# Substitutions in a nanobody designed against glycine cleavage system H protein

The binder covers an exposed strand of bacterial glycine cleavage system H protein, together with the neighbouring loops. This surface combines accessible backbone, acidic side chains and a few hydrophobic residues.

Target sequence: MASDNVRTDRRYTKDHEWAKQENDLVVIGITAFAVEQLGDITLVNLDVKPGDTITAGTAFGTIESVKTLSDLFAPVSGKIQRVNADLESRPELVNDDCYGKAWMIEVVPSDQGELGTLMDPDAYVELLKTAAH

Starting nanobody sequence: QVQLVESGGGVVQPGRSLRLSCAASGFNPSIKYMGWYRQAPGKQRELVARIKLSDGSTNYADSVKGRFTISRDNSKNTMYLQMNSLKPEDTAVYYCAAIERTTHRMYEIHWGQGTQVTVSS

Structure prediction before any mutation:
């Protein structure tokens, strides 16, 4: 079950995004659970570019499989530093390595306290147990 | 339940135009996007054009920008794809899609049957 595949070095949203602090940046992607819910990824559309401002809880893009589309919500507010350009041409990277190679955006956070409000790994594991019921 | 019927496909010479139509029935307020996708033999299905129903904003694949135009006739629940300056690489089955919100972040994609477009000299 993808509920067993949760990394301990990052924080999570109820919408199955992860946020990992790396120095002054927050790196963002989606969890293995989200990938399992979607299936084989056919399209990743990131609606942001470097220099854009995003607000926590708002969509920064969409991700698709053949039958399903999902919004991608920002875990934290800030300014976009980088967008992973590989995902446009190789959306299957999300299935292959959602926690690593398929990172989606890098953000310079505007509110350092927002990251601390996200679920830690243990809280996210508990969320997944109730979603499995 | 939304049902989608494409029409307007055919065989044309390079440089010519076609207009695809997608008639929608069973439309509901949870449908937030409509779009055209295409699939060439041996390739993955790809987005061609998508329109957000709330504000009319559009998104096009780079390979069709400036040549294709997505539009809607709200009074008839019909979506169109105007395809100008057609190239052999546009040859594909074209699918109409309606994208229905099912939760706050998740959508279900409803597909039509597809219509063949063949661009050959």
């Amino acid at each position: 079950m993808a509920s067993d595949n949760v990394r301990t070095d990052r924080r999570y949203t109820k919408d199955h995004e992860w946020a990992k602090q790396e120095n002054d940046l927050v790196v963002i992607g989606i969890t293995a659970f989200a990938v399992e819910q979607l299936g084989d990824i056919t399209l990743v559309n990131l609606d942001v570019k470097p220099g854009d401002t995003i607000t926590a809880g708002t969509a920064f893009g969409t991700i698709e499989s053949v039958k399903t589309l999902s919004d991608l919500f920002a875990p934290v507010s800030g300014k976009i530093q980088r967008v992973n350009a590989d995902l446009e041409s190789r959306p299957e990277l999300v299935n292959d390595d959602c926690y690593g190679k398929a990172w989606m955006i890098e953000v310079v956070p505007s509110d350092q306290g927002e990251l601390g409000t996200l679920m830690d790994p243990d809280a996210y594991v508990e969320l997944l147990k109730t979603a499995a019921h | 339940q939304v049902q989608l019927v494409e029409s307007g496909g055919g065989v044309v010479q390079p440089g010519r135009s076609l207009r695809l139509s997608c008639a929608a029935s069973g439309f509901n307020p949870s449908i937030k996007y409509m779009g055209w996708y295409r699939q060439a033999p041996g390739k993955q299905r790809e987005l061609v054009a998508r329109i957000k129903l709330s504000d009319g904003s559009t998104n096009y694949a780079d390979s069709v920008k400036g040549r294709f135009t997505i539009s809607r006739d709200n009074s008839k629940n019909t979506m169109y794809l105007q395809m100008n300056s057609l190239k052999p690489e546009d040859t594909a089955v074209y699918y109409c899609a309606a994208i229905e919100r099912t939760t706050h972040r998740m959508y279900e994609i409803h597909w039509g049957q597809g219509t063949q477009v063949t661009v050959s000299s």

All structures and binding effects here are computed predictions, not experimental measurements. Residues are numbered sequentially along each chain, without an antibody numbering scheme.

In the starting design, CDR3 runs alongside the target strand, with binder Arg105, Tyr107 and Ile109 pairing backbone to backbone with target Asp71, Leu69 and Lys67, respectively. Binder Tyr37, in the framework, and Arg50, in CDR2, both meet target Glu64. Each design is made from and compared with the current lead, the best sequence up to that point.

## 1. Design Y33K

Variant Y33K, modelled against the target, shows a gain in affinity. In the binder's CDR1, Tyr33 has no steady target contact, whereas Lys33 forms a salt bridge with target Asp71. The gain probably comes from giving this carboxylate an oppositely charged partner. The design becomes the current lead.

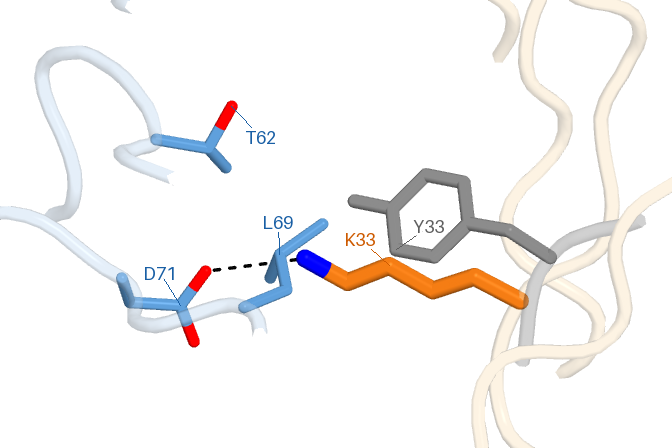
Y33K beside target Thr62, Leu69 and Asp71, with the old side chain gray, the new one orange and target residues blue. Dashes in these pictures mark polar contacts in a single prediction; the text counts only contacts that most of the models share.

## 2. Design K33V, R105I, I109Y

The combination of K33V, R105I and I109Y appears highly detrimental to predicted binding. No reliable complex emerges. Valine cannot keep the salt bridge to target Asp71, isoleucine lacks the polar group that binder Arg105 offers near target Asp15 and Ser70, and tyrosine adds bulk along the paired strand. Their separate effects are unresolved, and the current lead stands.

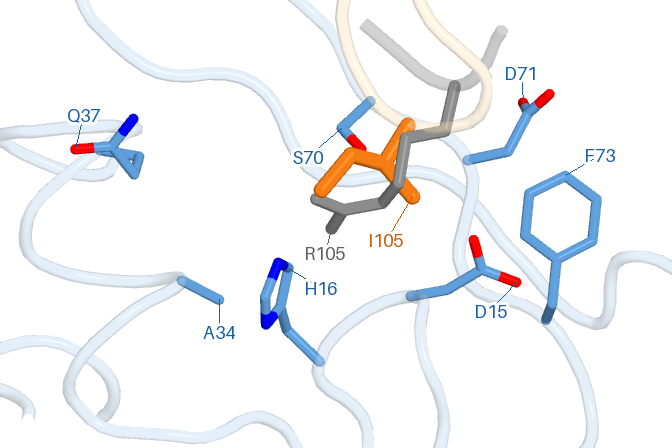
R105I near target Asp15, Ser70, Asp71 and Phe73.

## 3. Design R101Q, R105Y, Y107M

Our model estimates that R101Q, R105Y and Y107M together boost binding. Binder Tyr105 lies against target Asp15, His16, Ala34 and Ser70, although the backbone pairing with Asp71 is lost. Binder Met107 keeps the pairing with target Leu69 but gives up tyrosine's hydrogen bond to Asp71. Binder position 101 has no steady contact before or after.

Elsewhere, framework Tyr37 and Leu47 gain contacts with target Leu43 and Asn45, and binder Asp62 forms a salt bridge with target Lys49. The new aromatic packing is a plausible contributor, but no substitution is isolated. All three are carried forward.

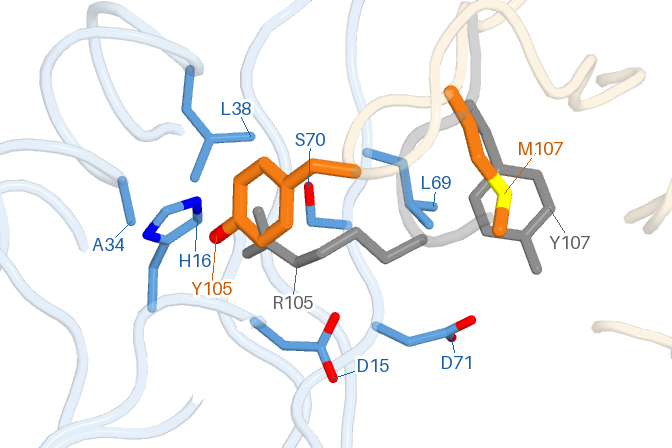
R105Y and Y107M with target Asp15, His16, Ala34, Leu69, Ser70 and Asp71.

## 4. Design E108F

Introduced into the binder, E108F severely compromises predicted affinity. Glu108 in CDR3 only grazes target Lys67. Phe108 rests against that lysine, but binder Leu47, Arg50 and Asp62 lose contacts elsewhere. The slight original contact does not explain so large a penalty, and the added packing evidently fails to compensate. The substitution is dropped.

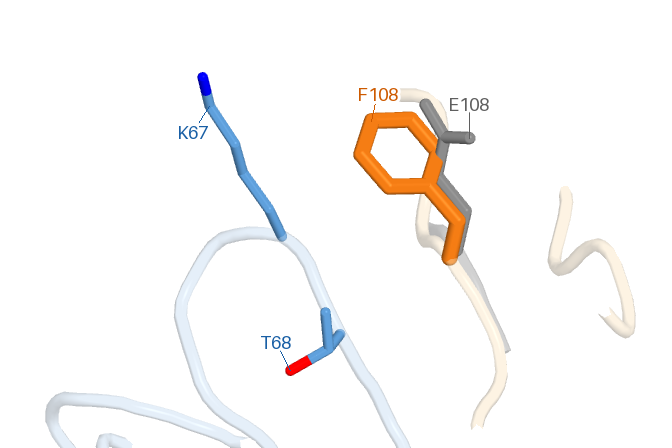
E108F beside target Lys67 and Thr68.

## 5. Design R50Y, I99F, H104Q

The binder bearing R50Y, I99F and H104Q is predicted to engage the target far less tightly than the current lead does. It cannot be placed with confidence. In the lead, binder Arg50 forms a salt bridge with target Glu64 and a hydrogen bond to Thr62. In CDR3, Ile99 sits against target Leu69 and His104 brushes target Lys14 and Asp15. Lost charge pairing and crowding by phenylalanine are both possible causes. None of the substitutions is kept.

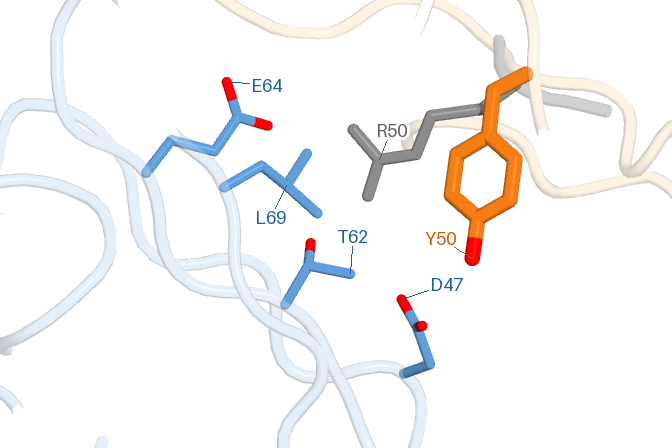
R50Y, laid onto the earlier design's pose, with target Asp47, Thr62, Glu64 and Leu69.

## 6. Design R50K

Variant R50K shows a large loss in computed affinity. Although lysine preserves the positive charge, no dependable binding mode remains. Arginine's longer reach and branched guanidinium group may be needed to engage target Thr62 and Glu64 together. The current lead retains Arg50.

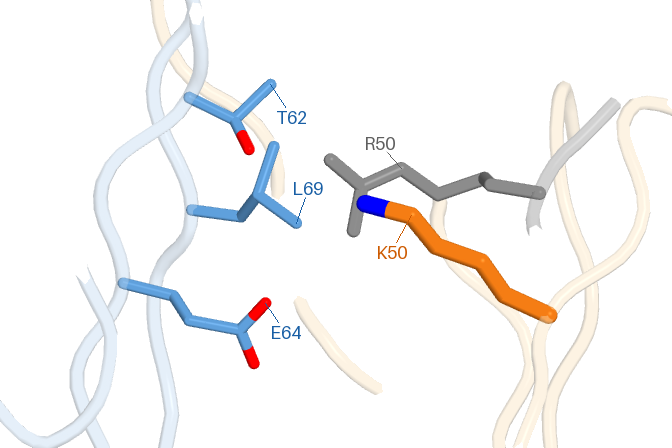
R50K near target Thr62, Glu64 and Leu69.

## 7. Design R50L

R50L appears strongly detrimental to modelled binding, and the binder's placement is again uncertain. Leucine can supply neither the salt bridge to target Glu64 nor the hydrogen bond to target Thr62. A hydrophobic side chain seems a poor exchange even with target Leu69 nearby, and the substitution is discarded.

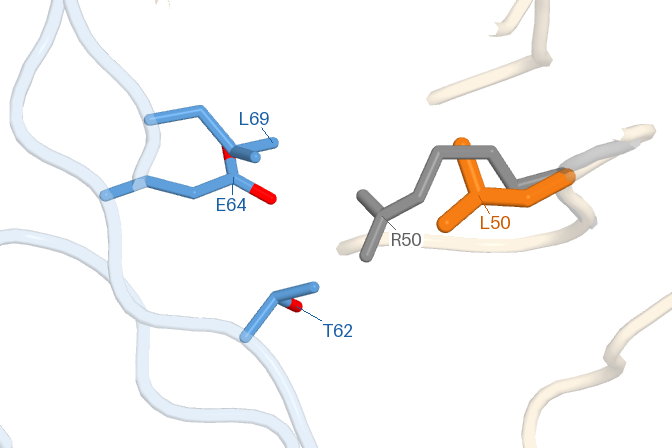
R50L, superimposed on the earlier design's pose, with target Thr62, Glu64 and Leu69.

## 8. Design R50Q, Y105F, E108D

Our model estimates that R50Q, Y105F and E108D greatly diminish binding. No convincing complex forms. In the binder, Gln50 is neutral, Phe105 lacks the tyrosine hydroxyl, and Asp108 is a shorter acid. Designs 6 and 7 suggest that losing Arg50 could suffice, so little can be inferred about the other two substitutions. The current lead is unchanged.

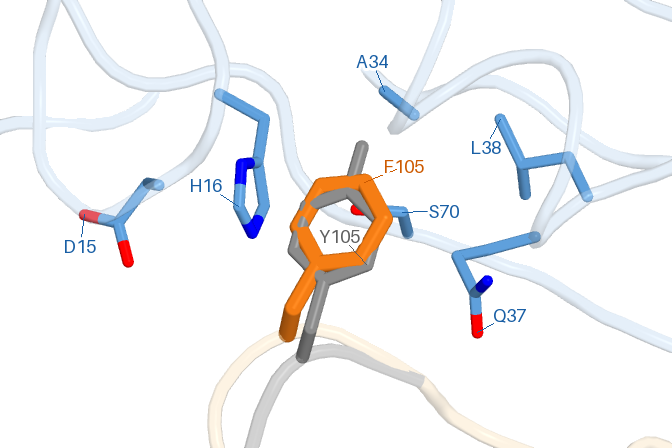
Y105F among target Asp15, His16, Ala34, Gln37, Leu38 and Ser70.

## 9. Design N59R, H104L, Y105I

Introduced together, N59R, H104L and Y105I lower predicted affinity. In CDR2, Arg59 replaces a hydrogen bond to target Asp47 with salt bridges to target Asp47 and Glu88. However, binder Ile105 touches only target His16, Leu104 has no steady contact, and binder Tyr37, Leu47 and Arg50 lose packing. These losses may outweigh the new charge pairs, and the design is set aside.

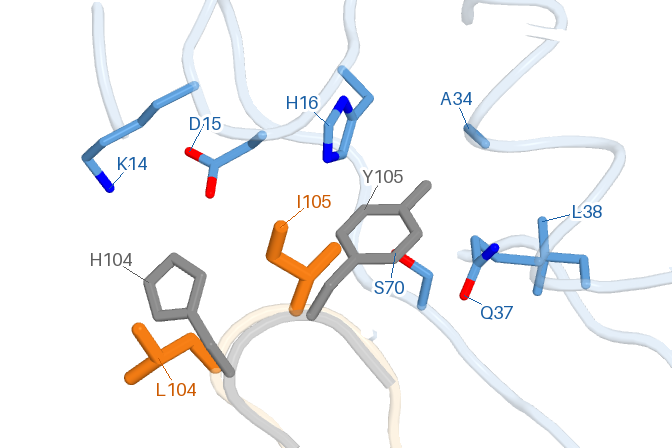
Y105I and H104L near target Lys14, Asp15, His16, Ala34 and Ser70.

## 10. Design I109D

The binder bearing I109D is expected to hold the target much less tightly than the current lead does, and it has no well-defined placement. Binder Ile109 lies against target Glu64, Lys67, Thr68 and Leu69. Aspartate removes hydrophobic surface and would bring a negative charge close to that glutamate, which probably destabilizes the strand pairing. The lead keeps Ile109.

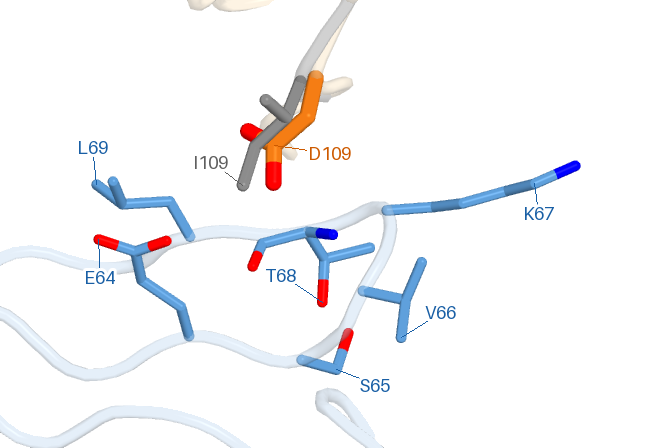
I109D, laid onto the earlier design's pose, along target Glu64 to Leu69.

## 11. Design N59E, M106L, E108Y

The variant with N59E, M106L and E108Y shows a steep loss in predicted affinity. Binder Glu59 loses the hydrogen bond to target Asp47, whose charge it now shares. Binder Met106 contacts target Gln37, Leu38 and Thr68, whereas Leu106 reaches only Leu38. Binder Tyr108 leans on target Lys67, and the salt bridge from binder Lys33 disappears. The result resembles that of the aromatic substitution in design 4, although responsibility cannot be assigned. Nothing is carried forward.

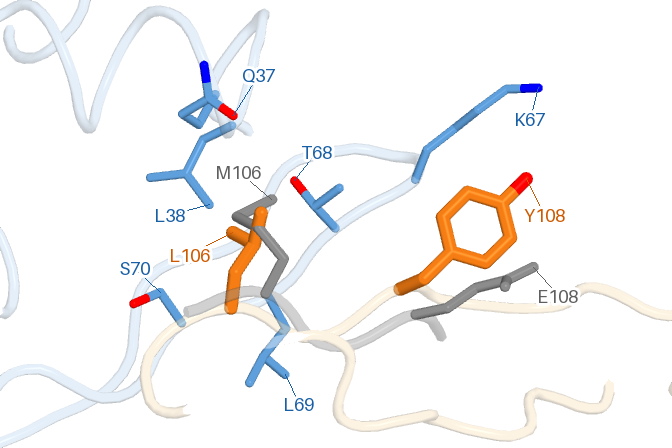
M106L and E108Y with target Gln37, Leu38, Lys67 and Thr68.

## 12. Design K33R, M106L, M107Y

The set K33R, M106L and M107Y appears beneficial to predicted binding. Binder Arg33 preserves the salt bridge with target Asp71, and the restored Tyr107 hydrogen-bonds to the same residue. Binder Leu106 now settles against target Thr68 and Ser70. Although unchanged, binder Tyr105 gains hydrogen bonds to target His16 and Gln37 and backbone pairing with Asp71.

This fuller polar network may outweigh the packing lost by binder Tyr37, Leu47 and Arg50. M106L also occurs in design 11, which illustrates why one substitution cannot be judged from a group's outcome. This design becomes the current lead.

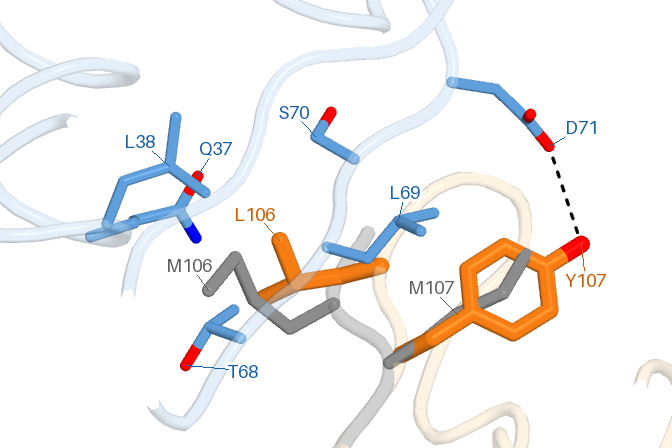
M106L and M107Y beside target Thr68, Leu69, Ser70 and Asp71.

## 13. Design Y105S, L106D, I109Y

Our model estimates that Y105S, L106D and I109Y diminish binding. Binder Ser105 keeps its backbone pairing but loses the hydrogen bonds to target His16 and Gln37, and binder Asp106 trades packing for a hydrogen bond to target Ser70. Binder Tyr109 bonds to target Glu64 but no longer pairs with the Lys67 backbone, while framework Trp111 loses its bond to target Val66. The new polar contacts apparently cannot replace a close fit along the strand, and the current lead stays.

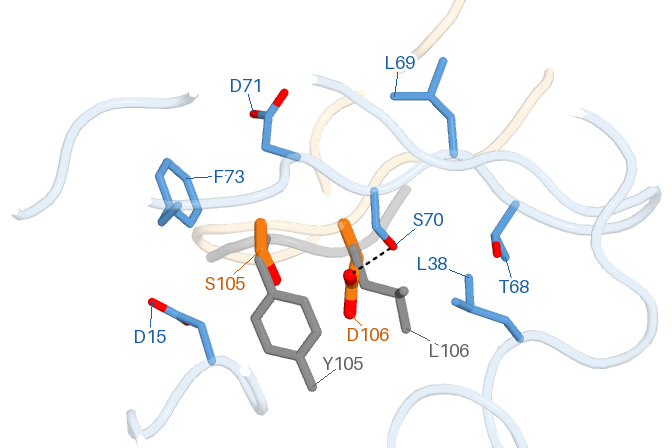
Y105S and L106D near target Asp15, Thr68, Ser70, Asp71 and Phe73.

## 14. Design Y105R, Y107G, E108D

Introducing Y105R, Y107G and E108D sharply reduces computed affinity and leaves no trustworthy complex. Binder Arg105 is compatible with docking in earlier leads, which directs some suspicion to the other substitutions. Glycine removes the side chain covering target Leu69 and may loosen CDR3, but an effect of E108D cannot be excluded. The design is not retained.

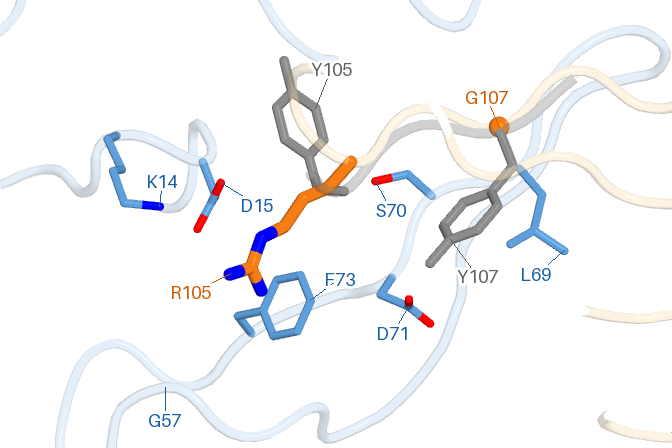
Y105R and Y107G with target Asp15, Leu69, Ser70, Asp71 and Phe73.

## 15. Design L106G

The binder bearing L106G is predicted to engage the target far more weakly than the current lead does. No reliable docking is found. Glycine has no side chain to set against target Thr68 and Ser70, and its flexibility probably makes an extended strand costlier to hold. The lead keeps Leu106.

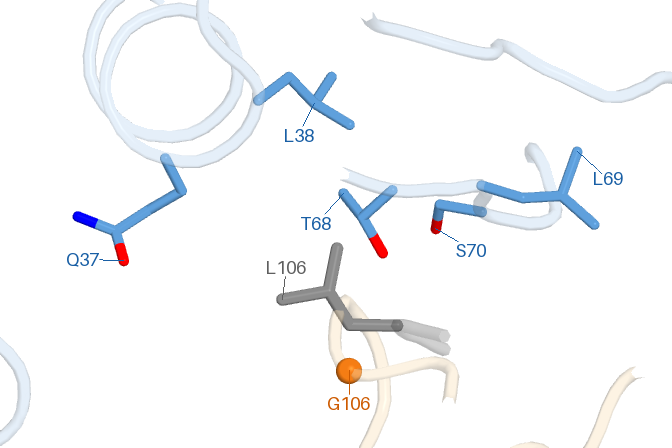
L106G near target Gln37, Leu38, Thr68 and Ser70.

## 16. Design R33Y, Y105N, I109K

The variant with R33Y, Y105N and I109K shows a loss in modelled affinity. Binder Tyr33 only skims target Asp71, removing the salt bridge. Binder Asn105 hydrogen-bonds to target Ser70 and the Asp15 backbone instead of His16 and Gln37. Binder Lys109 gains a salt bridge with target Glu64 but leaves Thr68 and Leu69. The loss agrees with design 1 on the value of a cation at binder position 33, although reduced packing may also matter. The current lead stands.

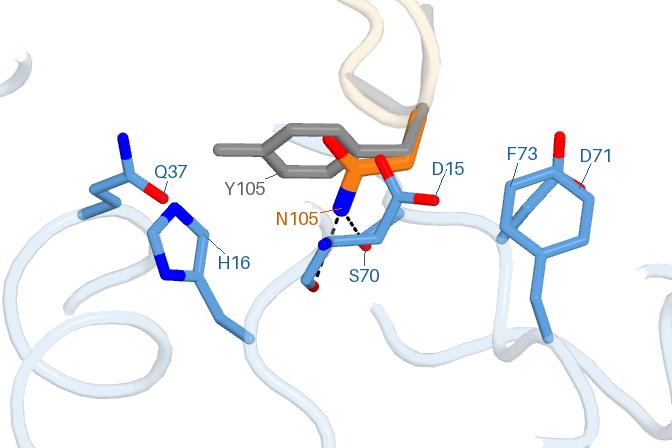
Y105N among target Asp15, His16, Gln37, Ser70, Asp71 and Phe73.

## 17. Design R33Q, N59E, E108D

Together, R33Q, N59E and E108D appear very detrimental to predicted binding. Binder Gln33 has no steady target contact, and binder Glu59 hydrogen-bonds to target Asn45 while sitting close to the like-charged Asp47. Binder Asp108 makes only glancing contact with target Lys67 and Thr68. Removing a positive charge and adding a negative one probably suits this acidic surface poorly. The substitutions are dropped.

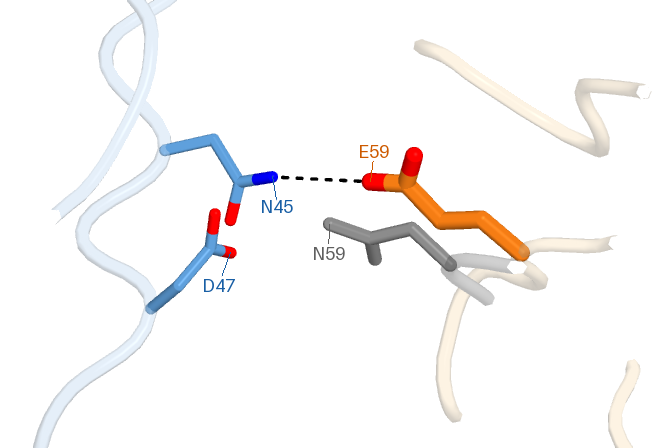
N59E beside target Asn45 and Asp47.

## The final design and the target's preferences

Design 12 is the best overall, with a confidently modelled interface and far better predicted binding than the start. Its net substitutions are Y33R, R101Q, R105Y and M106L.

Final nanobody sequence: QVQLVESGGGVVQPGRSLRLSCAASGFNPSIKRMGWYRQAPGKQRELVARIKLSDGSTNYADSVKGRFTISRDNSKNTMYLQMNSLKPEDTAVYYCAAIEQTTHYLYEIHWGQGTQVTVSS

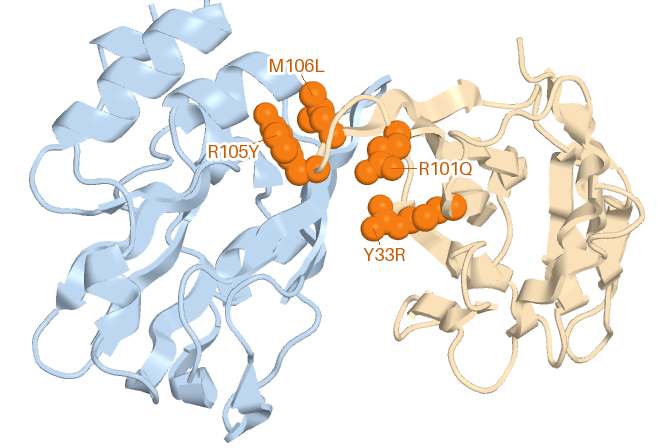
The final complex, with the target pale blue, the binder pale orange and side chains that differ from the start as orange spheres.

The predictions favor a CDR3 that pairs its backbone with target Lys67, Leu69 and Asp71 and covers that strand with substantial side chains. In the preferred arrangement, binder Tyr105 reaches target His16, Gln37 and Phe73, while a hydrophobic residue at binder position 106 rests on target Thr68 and Ser70. Binder Tyr107 and Ile109 both cover target Leu69.

Around the strand, the predictions favor cations facing the target's acids: lysine or arginine at binder position 33 for Asp71, and specifically arginine at position 50 for Glu64 and Thr62. They also favor keeping binder Asn59 and Glu108, although position 59 is never varied alone and the role of Glu108 remains unexplained.

The binder changes they disfavor are replacement of Arg50, glycine within the paired strand, an aromatic residue at position 108, and acids placed near target Glu64 or, less certainly, Asp47. New salt bridges that come with lost packing bring no predicted benefit in these designs.